# A minibinder against a DUF3304 domain-containing protein

The surface covered by this binder is a patch of strands and loops on a DUF3304 domain-containing protein from Pseudomonadota. It combines nonpolar side chains, glycine-containing loops and a few positive charges.

Target sequence: MKRSFKGNACSQVLRLLLGVGSVLMITACQSPSKMLGAPVTGYNHTSAAINRFTVNGAGGPNLGPHQGGGKQVCCGLVPREWVPGLRAIVEWEKDPDPGGYIKRDQYGQLDTEDYKRHAANYSHHKVTVEIPRYAVAGSLKVHFLPCDQVHVSVDNIKPGSPGYPYNYPMNMEGPKVCVL

Starting binder, 64 residues: MTDEEYLEPFRKFIEQFFKDNGLDDLKENQAEAYEAGSEFLQKEFGMSESEAFARAMLLVAELQ

The two are predicted to dock like this:
């Protein structure tokens, strides 16, 4: 007489469970991890270069003027589920004149003193921004905007697609100077 | 500023937590720091679980 054990996780274990209550712990569902490793990428909507940046301590790629979406650095931690008050600290080094000439030495390396002149114009920035609600986590995306503004997204929706929380020109064009 | 208010107590807690658990690198142990730090903020400052978790992530970023 074969009758229903289908209501239980394991029929072999059910016989042991009636004698020993410990096997229910073995069949308990594991919760998904609360944190995901997200690739970090950037989108530079400015004429400056982003020599390096971090978002909540996770490193991102360097970005040339009007460059983004192609390079990723693994990984920053993001919550699987968005929570109210979720924020990011973004830190970066900005080169305001990335096309500027720098003299090279006899070995083809950047001349040390001329590089110091160029790098003296670098600036360092730190902002804290909110991360907008996302339904499904994807890559950790950092947008660099005119006037040293930054937006961050974790959504799995690509920039430029319907439902992305921001709307920017696809060519990442921005003014050469900040307009207030 | 609320973030400034929490930073030093949070740093002291994380340093002790790492010492007590044999953890040596905050960058490599961020998930552990978020969880323990969230619990600390809830207990010491009465934050909700959600607020404490978001704040712990931010404070860990500040320590780096």
């Amino acid at each position: 007489m074969k009758r229903s054990f289908k209501g239980n996780a394991c029929s072999q274990v059910l016989r042991l469970l009636l004698g020993v209550g410990s096997v229910l712990m073995i069949t308990a569902c594991q919760s998904p991890s609360k944190m995901l490793g997200a690739p970090v990428t950037g989108y530079n909507h400015t004429s400056a270069a982003i020599n390096r940046f971090t978002v909540n301590g996770a490193g991102g790629p360097n970005l040339g003027p009007h460059q983004g979406g192609g390079k990723q650095v693994c990984c920053g931690l993001v919550p699987r589920e968005w929570v109210p008050g979720l924020r990011a600290i973004v830190e970066w080094e900005k080169d305001p004149d990335p096309g500027g000439y720098i003299k090279r030495d006899q070995y083809g390396q950047l001349d040390t003193e001329d590089y110091k002149r160029h790098a003296a114009n670098y600036s360092h920035h730190k902002v804290t921004v909110e991360i907008p609600r996302y339904a499904v986590a994807g890559s950790l995306k950092v947008h660099f905007l005119p006037c040293d503004q930054v937006h961050v997204s974790v959504d799995n929706i690509k920039p430029g697609s319907p439902g992305y929380p921001y709307n920017y020109p696809m060519n990442m064009e921005g003014p050469k100077v900040c307009v207030l | 500023m609320t973030d400034e208010e929490y930073l030093e107590p949070f740093r002291k807690f994380i340093e002790q937590f790492f010492k007590d658990n044999g953890l040596d690198d905050l960058k490599e142990n961020q998930a552990e720091a978020y969880e323990a730090g969230s619990e600390f903020l809830q207990k010491e400052f009465g934050m909700s679980e959600s607020e404490a978790f978001a704040r712990a992530m931010l404070l860990v970023a500040e320590l780096q």

At the start, the binder's third helix supplied most of the contacts. Its Phe53 and Met57 lay against target Met35 and Pro79, while its Leu58, Ala61 and Glu62 gathered around target Ile89. From helix 2, binder Tyr34 met target Met35 and Leu77, and from helix 1, binder Asp3 paired with target Arg87.

Nothing was tested at the bench: all structures and effects on binding are a model's predictions. Each design was made by changing the running best binder and was then compared with it.

## Target Arg87 and the adjoining loop

The first design, p.Asp3Leu, was predicted to be severely harmful. Binder Asp3 had formed a salt bridge with target Arg87, and with leucine there the binder could no longer be placed reliably. Leucine cannot balance a positive charge. The aspartate may have mattered all the more because the binder's own Arg55 also sat near target Arg87, bringing like charges together.

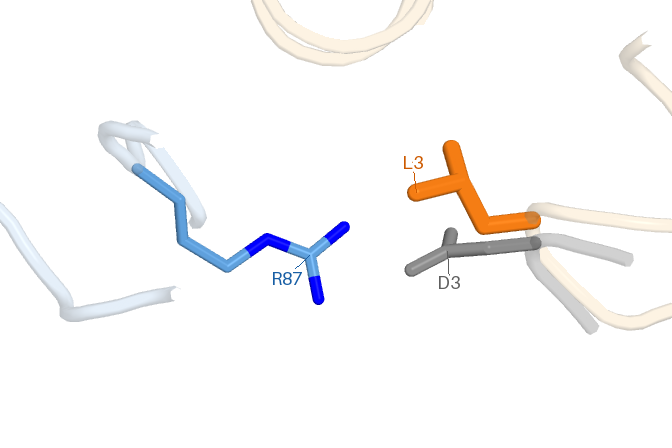
The change p.Asp3Leu beside target Arg87, with the old side chain in gray, the new one in orange and target residues in blue. Here and below, any dashes link polar atoms that lie close in one sampled model; the text counts only contacts that most of the models share.

For p.Ala54Leu, in helix 3, the prediction was also very harmful. Binder Ala54 had just grazed target Val83, Pro84, Gly85 and Leu86, and the leucine variant had no dependable bound arrangement. A light contact need not mean spare room: the helix probably passed too close to this loop to admit a larger side chain. The starting binder remained the running best.

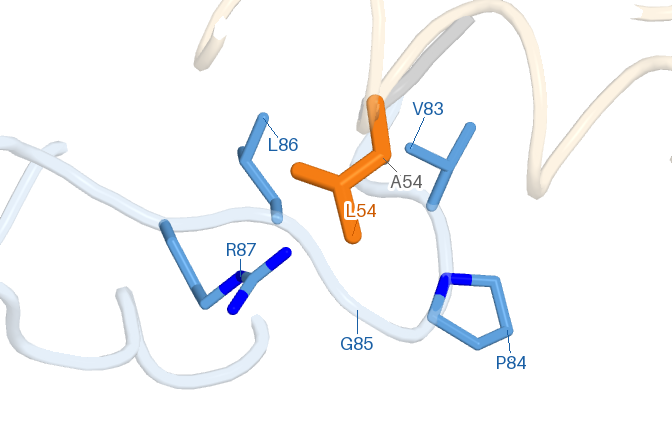
The change p.Ala54Leu, laid onto the earlier design's pose, with target Val83, Pro84, Gly85, Leu86 and Arg87.

## The target loop at Asn56 and Gly57

The pair p.Lys27Arg + p.Phe40Tyr, both in helix 2, was predicted to be helpful and became the running best. Binder Lys27 had only brushed target Gly57, whereas arginine, with its broad hydrogen-donating tip, bonded to that glycine's backbone. Binder position 40 had no lasting target contact as either phenylalanine or tyrosine. Elsewhere, binder Ala54 settled against target Gly85. The new hydrogen bond was a tempting explanation, but this design could not separate the two changes.

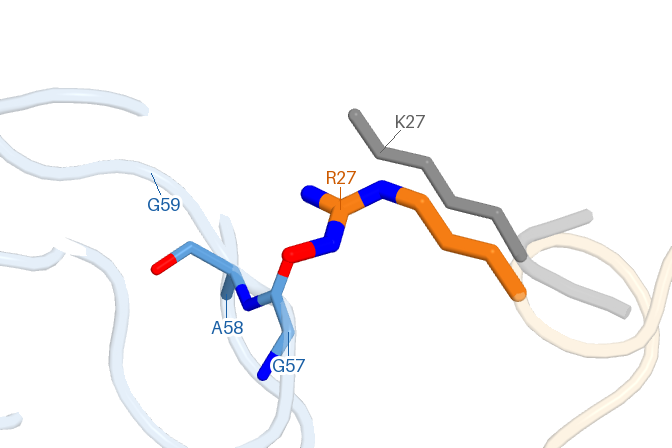
The change p.Lys27Arg near target Gly57, Ala58 and Gly59.

Next, p.Arg27Ser + p.Ala61Gly was predicted to be harmful and was dropped. The short serine lost the bond to target Gly57. In helix 3, binder Ala61 had rested against target Asn56 and Ile89, while glycine kept only a faint touch on Ile89. Glycine also tends to destabilize helices, so either change could have contributed.

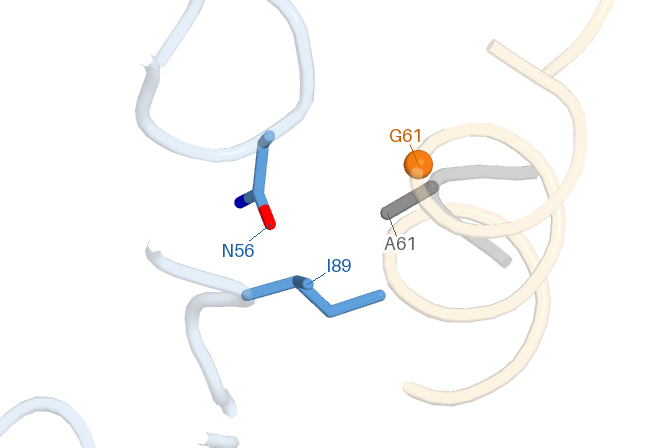
The change p.Ala61Gly beside target Asn56 and Ile89.

## The target stretch from Val83 to Ile89

A strongly harmful effect was predicted for p.Asp3Tyr + p.Ala54Phe. The binder lost the acid that had paired with target Arg87 and gained a ring where a methyl group had met target Gly85. No reliable complex emerged. Both positions had already been sensitive on their own, so lost charge pairing and crowding were each plausible causes.

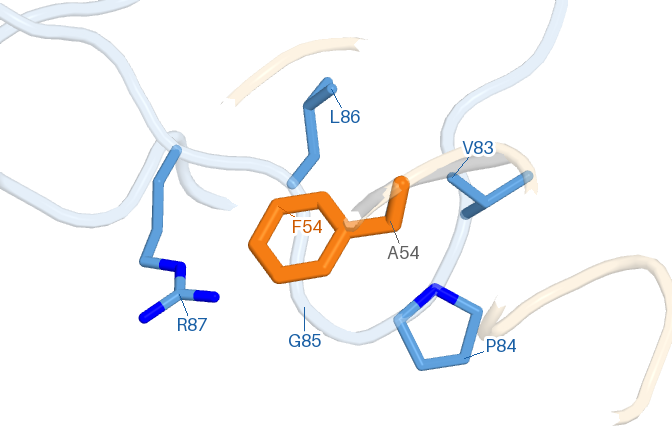
The change p.Ala54Phe, laid onto the earlier design's pose, with target Val83 through Arg87.

The design p.Leu58Tyr + p.Gln64Lys was predicted to be harmless, though no improvement, and was not kept. Binder Tyr58 preserved leucine's contacts with target Arg87 and Ile89 and extended to target Thr128. At the binder's end, Lys64 gave up glutamine's slight contact with target Asn56 and Gly57. There was evidently room for a ring at position 58, but the added reach brought no net gain in this pairing.

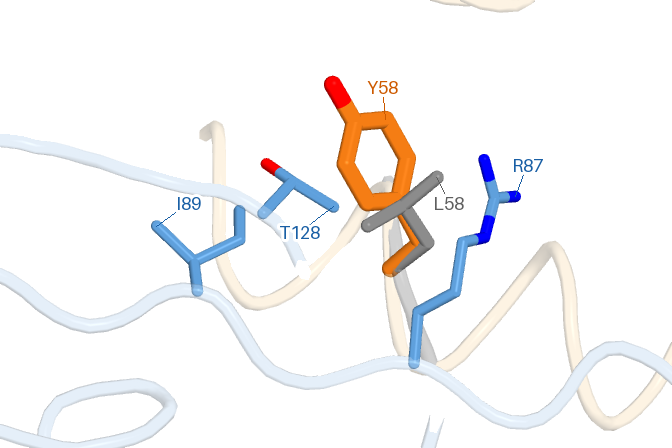
The change p.Leu58Tyr with target Arg87, Ile89 and Thr128.

Together, p.Phe53Ile + p.Ala54Phe were predicted to be highly harmful. Binder Phe53 had covered target Met35, Pro79 and Val83, with binder Ala54 against target Gly85, and the variant's position on the target was uncertain. Bulk at position 54 was again the likely problem, leaving the isoleucine's own effect unknown.

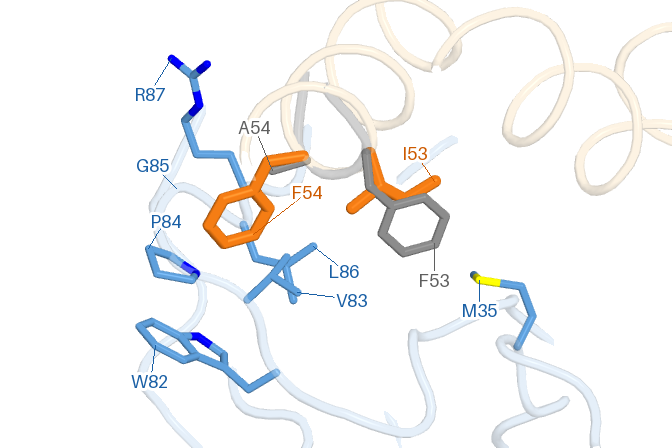
The changes p.Phe53Ile + p.Ala54Phe, laid onto the earlier design's pose, with target Met35 and Trp82 through Arg87.

## The patch around target Pro79 and Leu86

The combination p.Arg27Ile + p.Met57Trp was predicted to be harmful. Binder Ile27 lost hold of target Gly57. Binder Trp57 kept methionine's contacts with target Met35, Pro79 and Leu86, added target Asn56, Val78 and Ile131, and hydrogen-bonded to the backbone of target Leu77.

The surroundings shifted too. Binder Ser50 gained target Val83, binder Phe53 gained target Lys34, and binder Ala54 traded target Gly85 for Leu86. Binder Gln30 lost a hydrogen bond to the backbone of target Asn56, and binder Ala61 left target Ile89. The large ring may have displaced its neighbours, although the change at position 27 could share the blame.

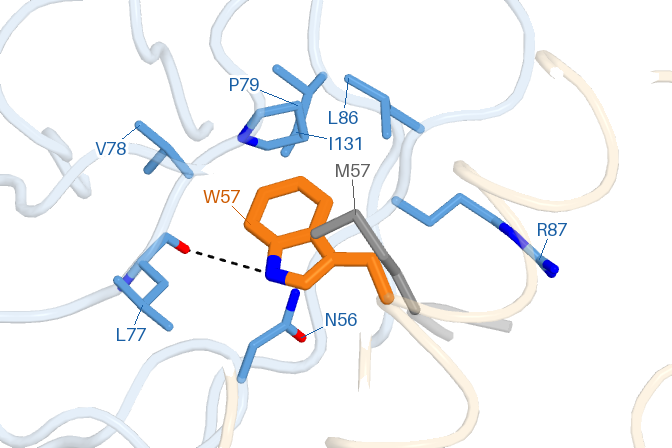
The change p.Met57Trp among target Asn56, Leu77, Val78, Pro79, Leu86, Arg87 and Ile131.

On its own, p.Met57Ile was predicted to be very helpful, and it became the running best. Binder Ile57 stayed against target Pro79 and Leu86 but no longer reached target Met35. The contacts alone did not explain so large a gain. Isoleucine is shorter and less flexible than methionine, so it may have filled this nonpolar patch more snugly while giving up less freedom on binding.

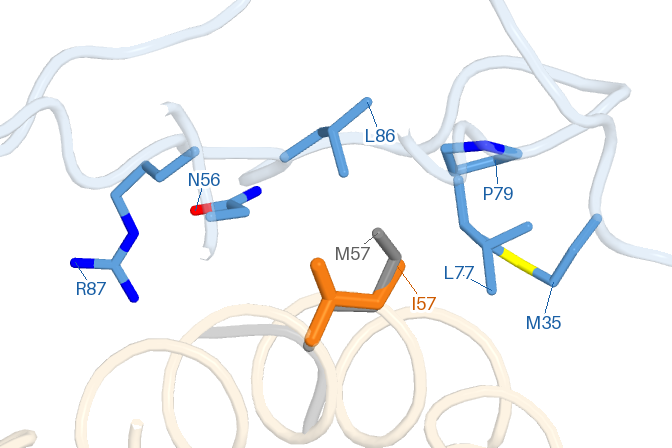
The change p.Met57Ile with target Met35, Asn56, Leu77, Pro79, Leu86 and Arg87.

## Binder helix 2 and target Gly57

The reversion p.Arg27Lys was predicted to be harmless, leaving the design about level, and arginine was retained. Binder Arg27 had both leaned on target Gly57 and bonded to its backbone, while lysine merely skimmed it. That bond therefore seemed worth little in this background, a reason not to credit it with the earlier gain.

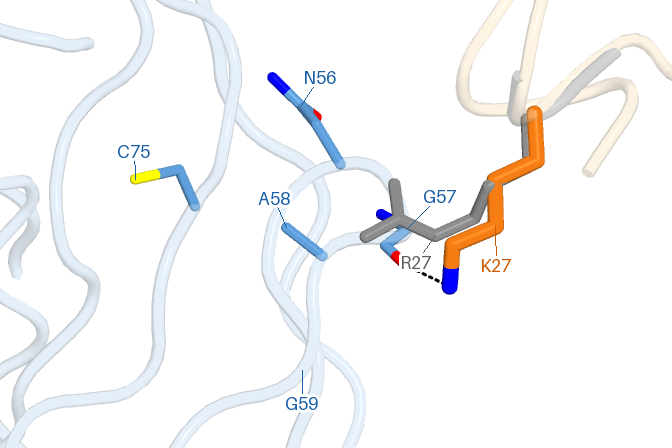
The change p.Arg27Lys near target Asn56, Gly57, Ala58, Gly59 and Cys75.

A helpful effect was predicted for p.Arg27Tyr + p.Phe53Leu, and both were carried into the new running best. Binder Tyr27 lay across target Gly57 and Ala58 and hydrogen-bonded to the backbone of target Cys75 in place of Gly57. Such small residues leave backbone exposed, which can suit a flat ring with a polar tip.

In helix 3, binder Leu53 kept target Pro79 but gave up phenylalanine's contacts with target Lys34, Met35 and Val83, while binder Ser50 moved against Val83. The tyrosine's fit was suggestive, but the gain belonged to the pair.

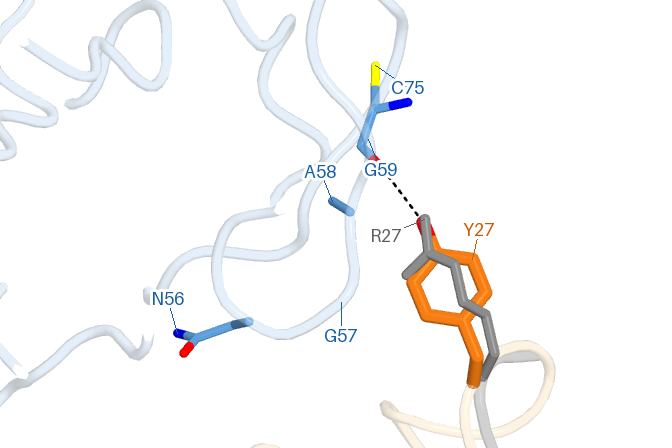
The change p.Arg27Tyr near target Asn56, Gly57, Ala58, Gly59 and Cys75.

With p.Tyr27Glu + p.Tyr34Leu, the predicted effect was harmful. Binder Glu27 made no persistent contact, forfeiting the tyrosine's hold on target Gly57, Ala58 and Cys75. Binder Leu34 still met target Met35 and Leu77. Binder Gln30 lost its bond to target Asn56, and binder Ile57 and Ala61 parted from target Leu86 and Ile89, respectively. Removing both rings apparently loosened the wider interface, though neither loss was examined alone.

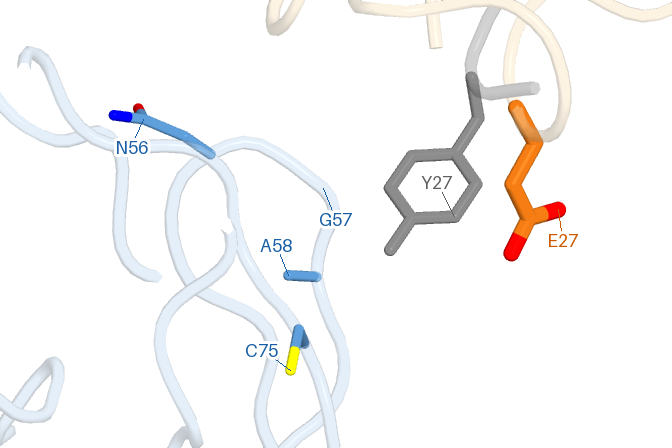
The change p.Tyr27Glu near target Asn56, Gly57, Ala58 and Cys75.

## Along binder helix 3

The design p.Glu39Asn + p.Ile57Met was predicted to be harmful. Binder position 39, in helix 2, had no stable target contact before or after. Binder Met57 regained target Met35 alongside Pro79 and Leu86. Since the opposite swap alone had been so favorable, methionine was the likelier cause, although asparagine may also have weakened helix 2.

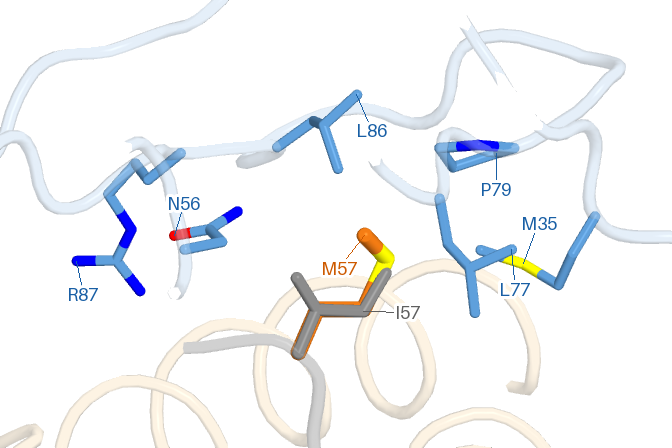
The change p.Ile57Met with target Met35, Asn56, Leu77, Pro79, Leu86 and Arg87.

The change p.Glu49Asp was predicted to be harmless, with no real gain, so the running best stood. Both binder acids formed a salt bridge with target Lys34. The flexible lysine could presumably adjust to the shorter partner.

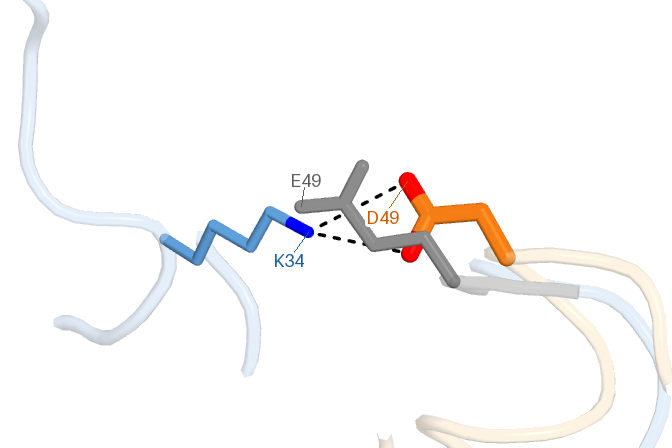
The change p.Glu49Asp beside target Lys34.

For p.Ala54Leu + p.Leu58Val, the prediction was severely harmful. Binder Ala54 had sat against target Gly85, and binder Leu58 against target Arg87 and Ile89, but the variant could not be positioned with any certainty. Leucine at position 54 had done comparable damage alone, so little could be learned about the valine.

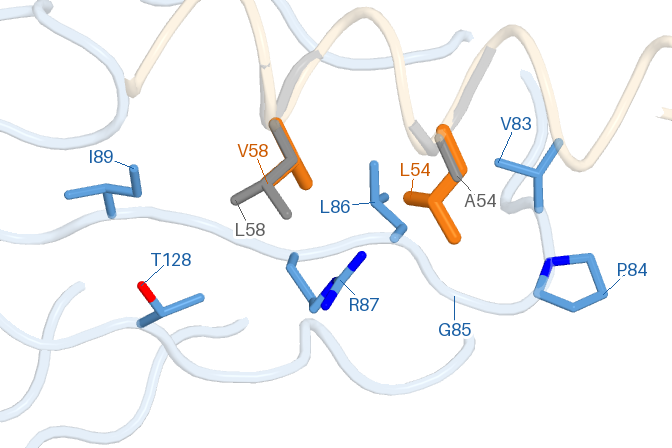
The changes p.Ala54Leu + p.Leu58Val, laid onto the earlier design's pose, with target Val83 through Arg87, Ile89 and Thr128.

The pair p.Ala54Phe + p.Leu58Glu was likewise predicted to be very harmful, and it yielded no trustworthy complex. Binder Glu58 might in principle have paired with target Arg87, but it also put a charge where leucine had covered target Ile89. Probable crowding between binder Phe54 and the target's Gly85 loop obscured either effect.

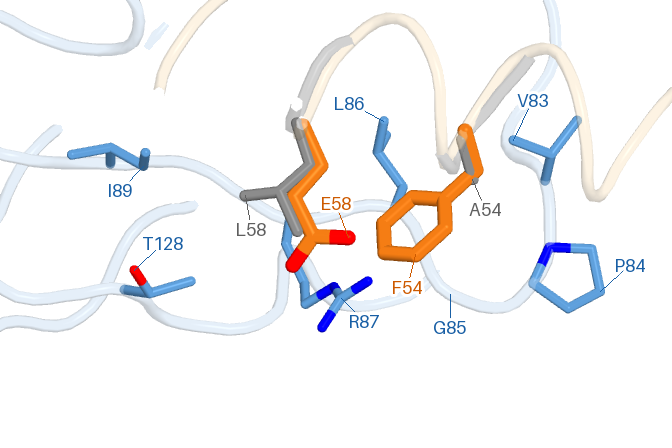
The changes p.Ala54Phe + p.Leu58Glu, laid onto the earlier design's pose, with target Val83 through Arg87, Ile89 and Thr128.

## What this target wants from a binder

The best design overall differed from the start by p.Lys27Tyr + p.Phe40Tyr + p.Phe53Leu + p.Met57Ile. It was predicted to be far better than the starting binder, with a confidently modelled interface.

Final binder: MTDEEYLEPFRKFIEQFFKDNGLDDLYENQAEAYEAGSEYLQKEFGMSESEALARAILLVAELQ

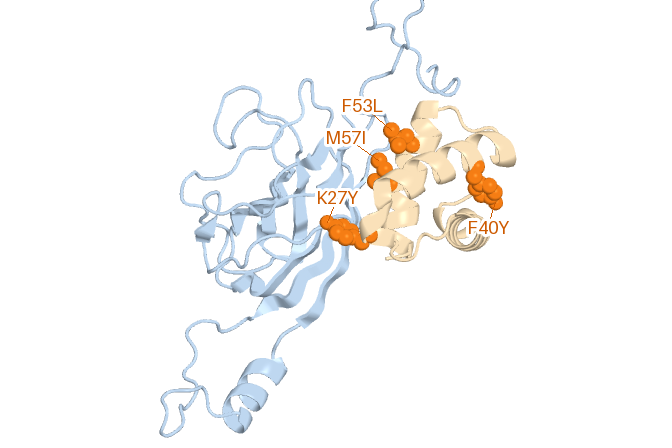
The whole final complex, with the target in pale blue, the binder in pale orange and the side chains that differ from the start as orange spheres.

The predictions most clearly favored an acid at binder position 3 facing target Arg87, a small alanine at 54 against target Gly85, and a compact, branched isoleucine at 57 over target Pro79 and Leu86. Tyrosine at binder position 27, covering target Gly57 and Ala58 and bonding to the Cys75 backbone, was favored together with leucine at 53.

Around these, the best model kept binder Tyr34 on target Met35 and Leu77, binder Leu58, Ala61 and Glu62 around target Ile89, and binder Gln30 and Gln64 bonded to the backbone of target Asn56. Either acid served at binder position 49 opposite target Lys34, and position 58 appeared to tolerate tyrosine.

Above all, the predictions argued against enlarging binder position 54 or removing the charge at position 3. Serine, isoleucine or glutamate at 27, leucine at 34, tryptophan at 57 and glycine at 61 also appeared in poorer designs, though only in pairs. Across this surface, the predictions favored side chains that fitted the available space over those that simply touched more of the target.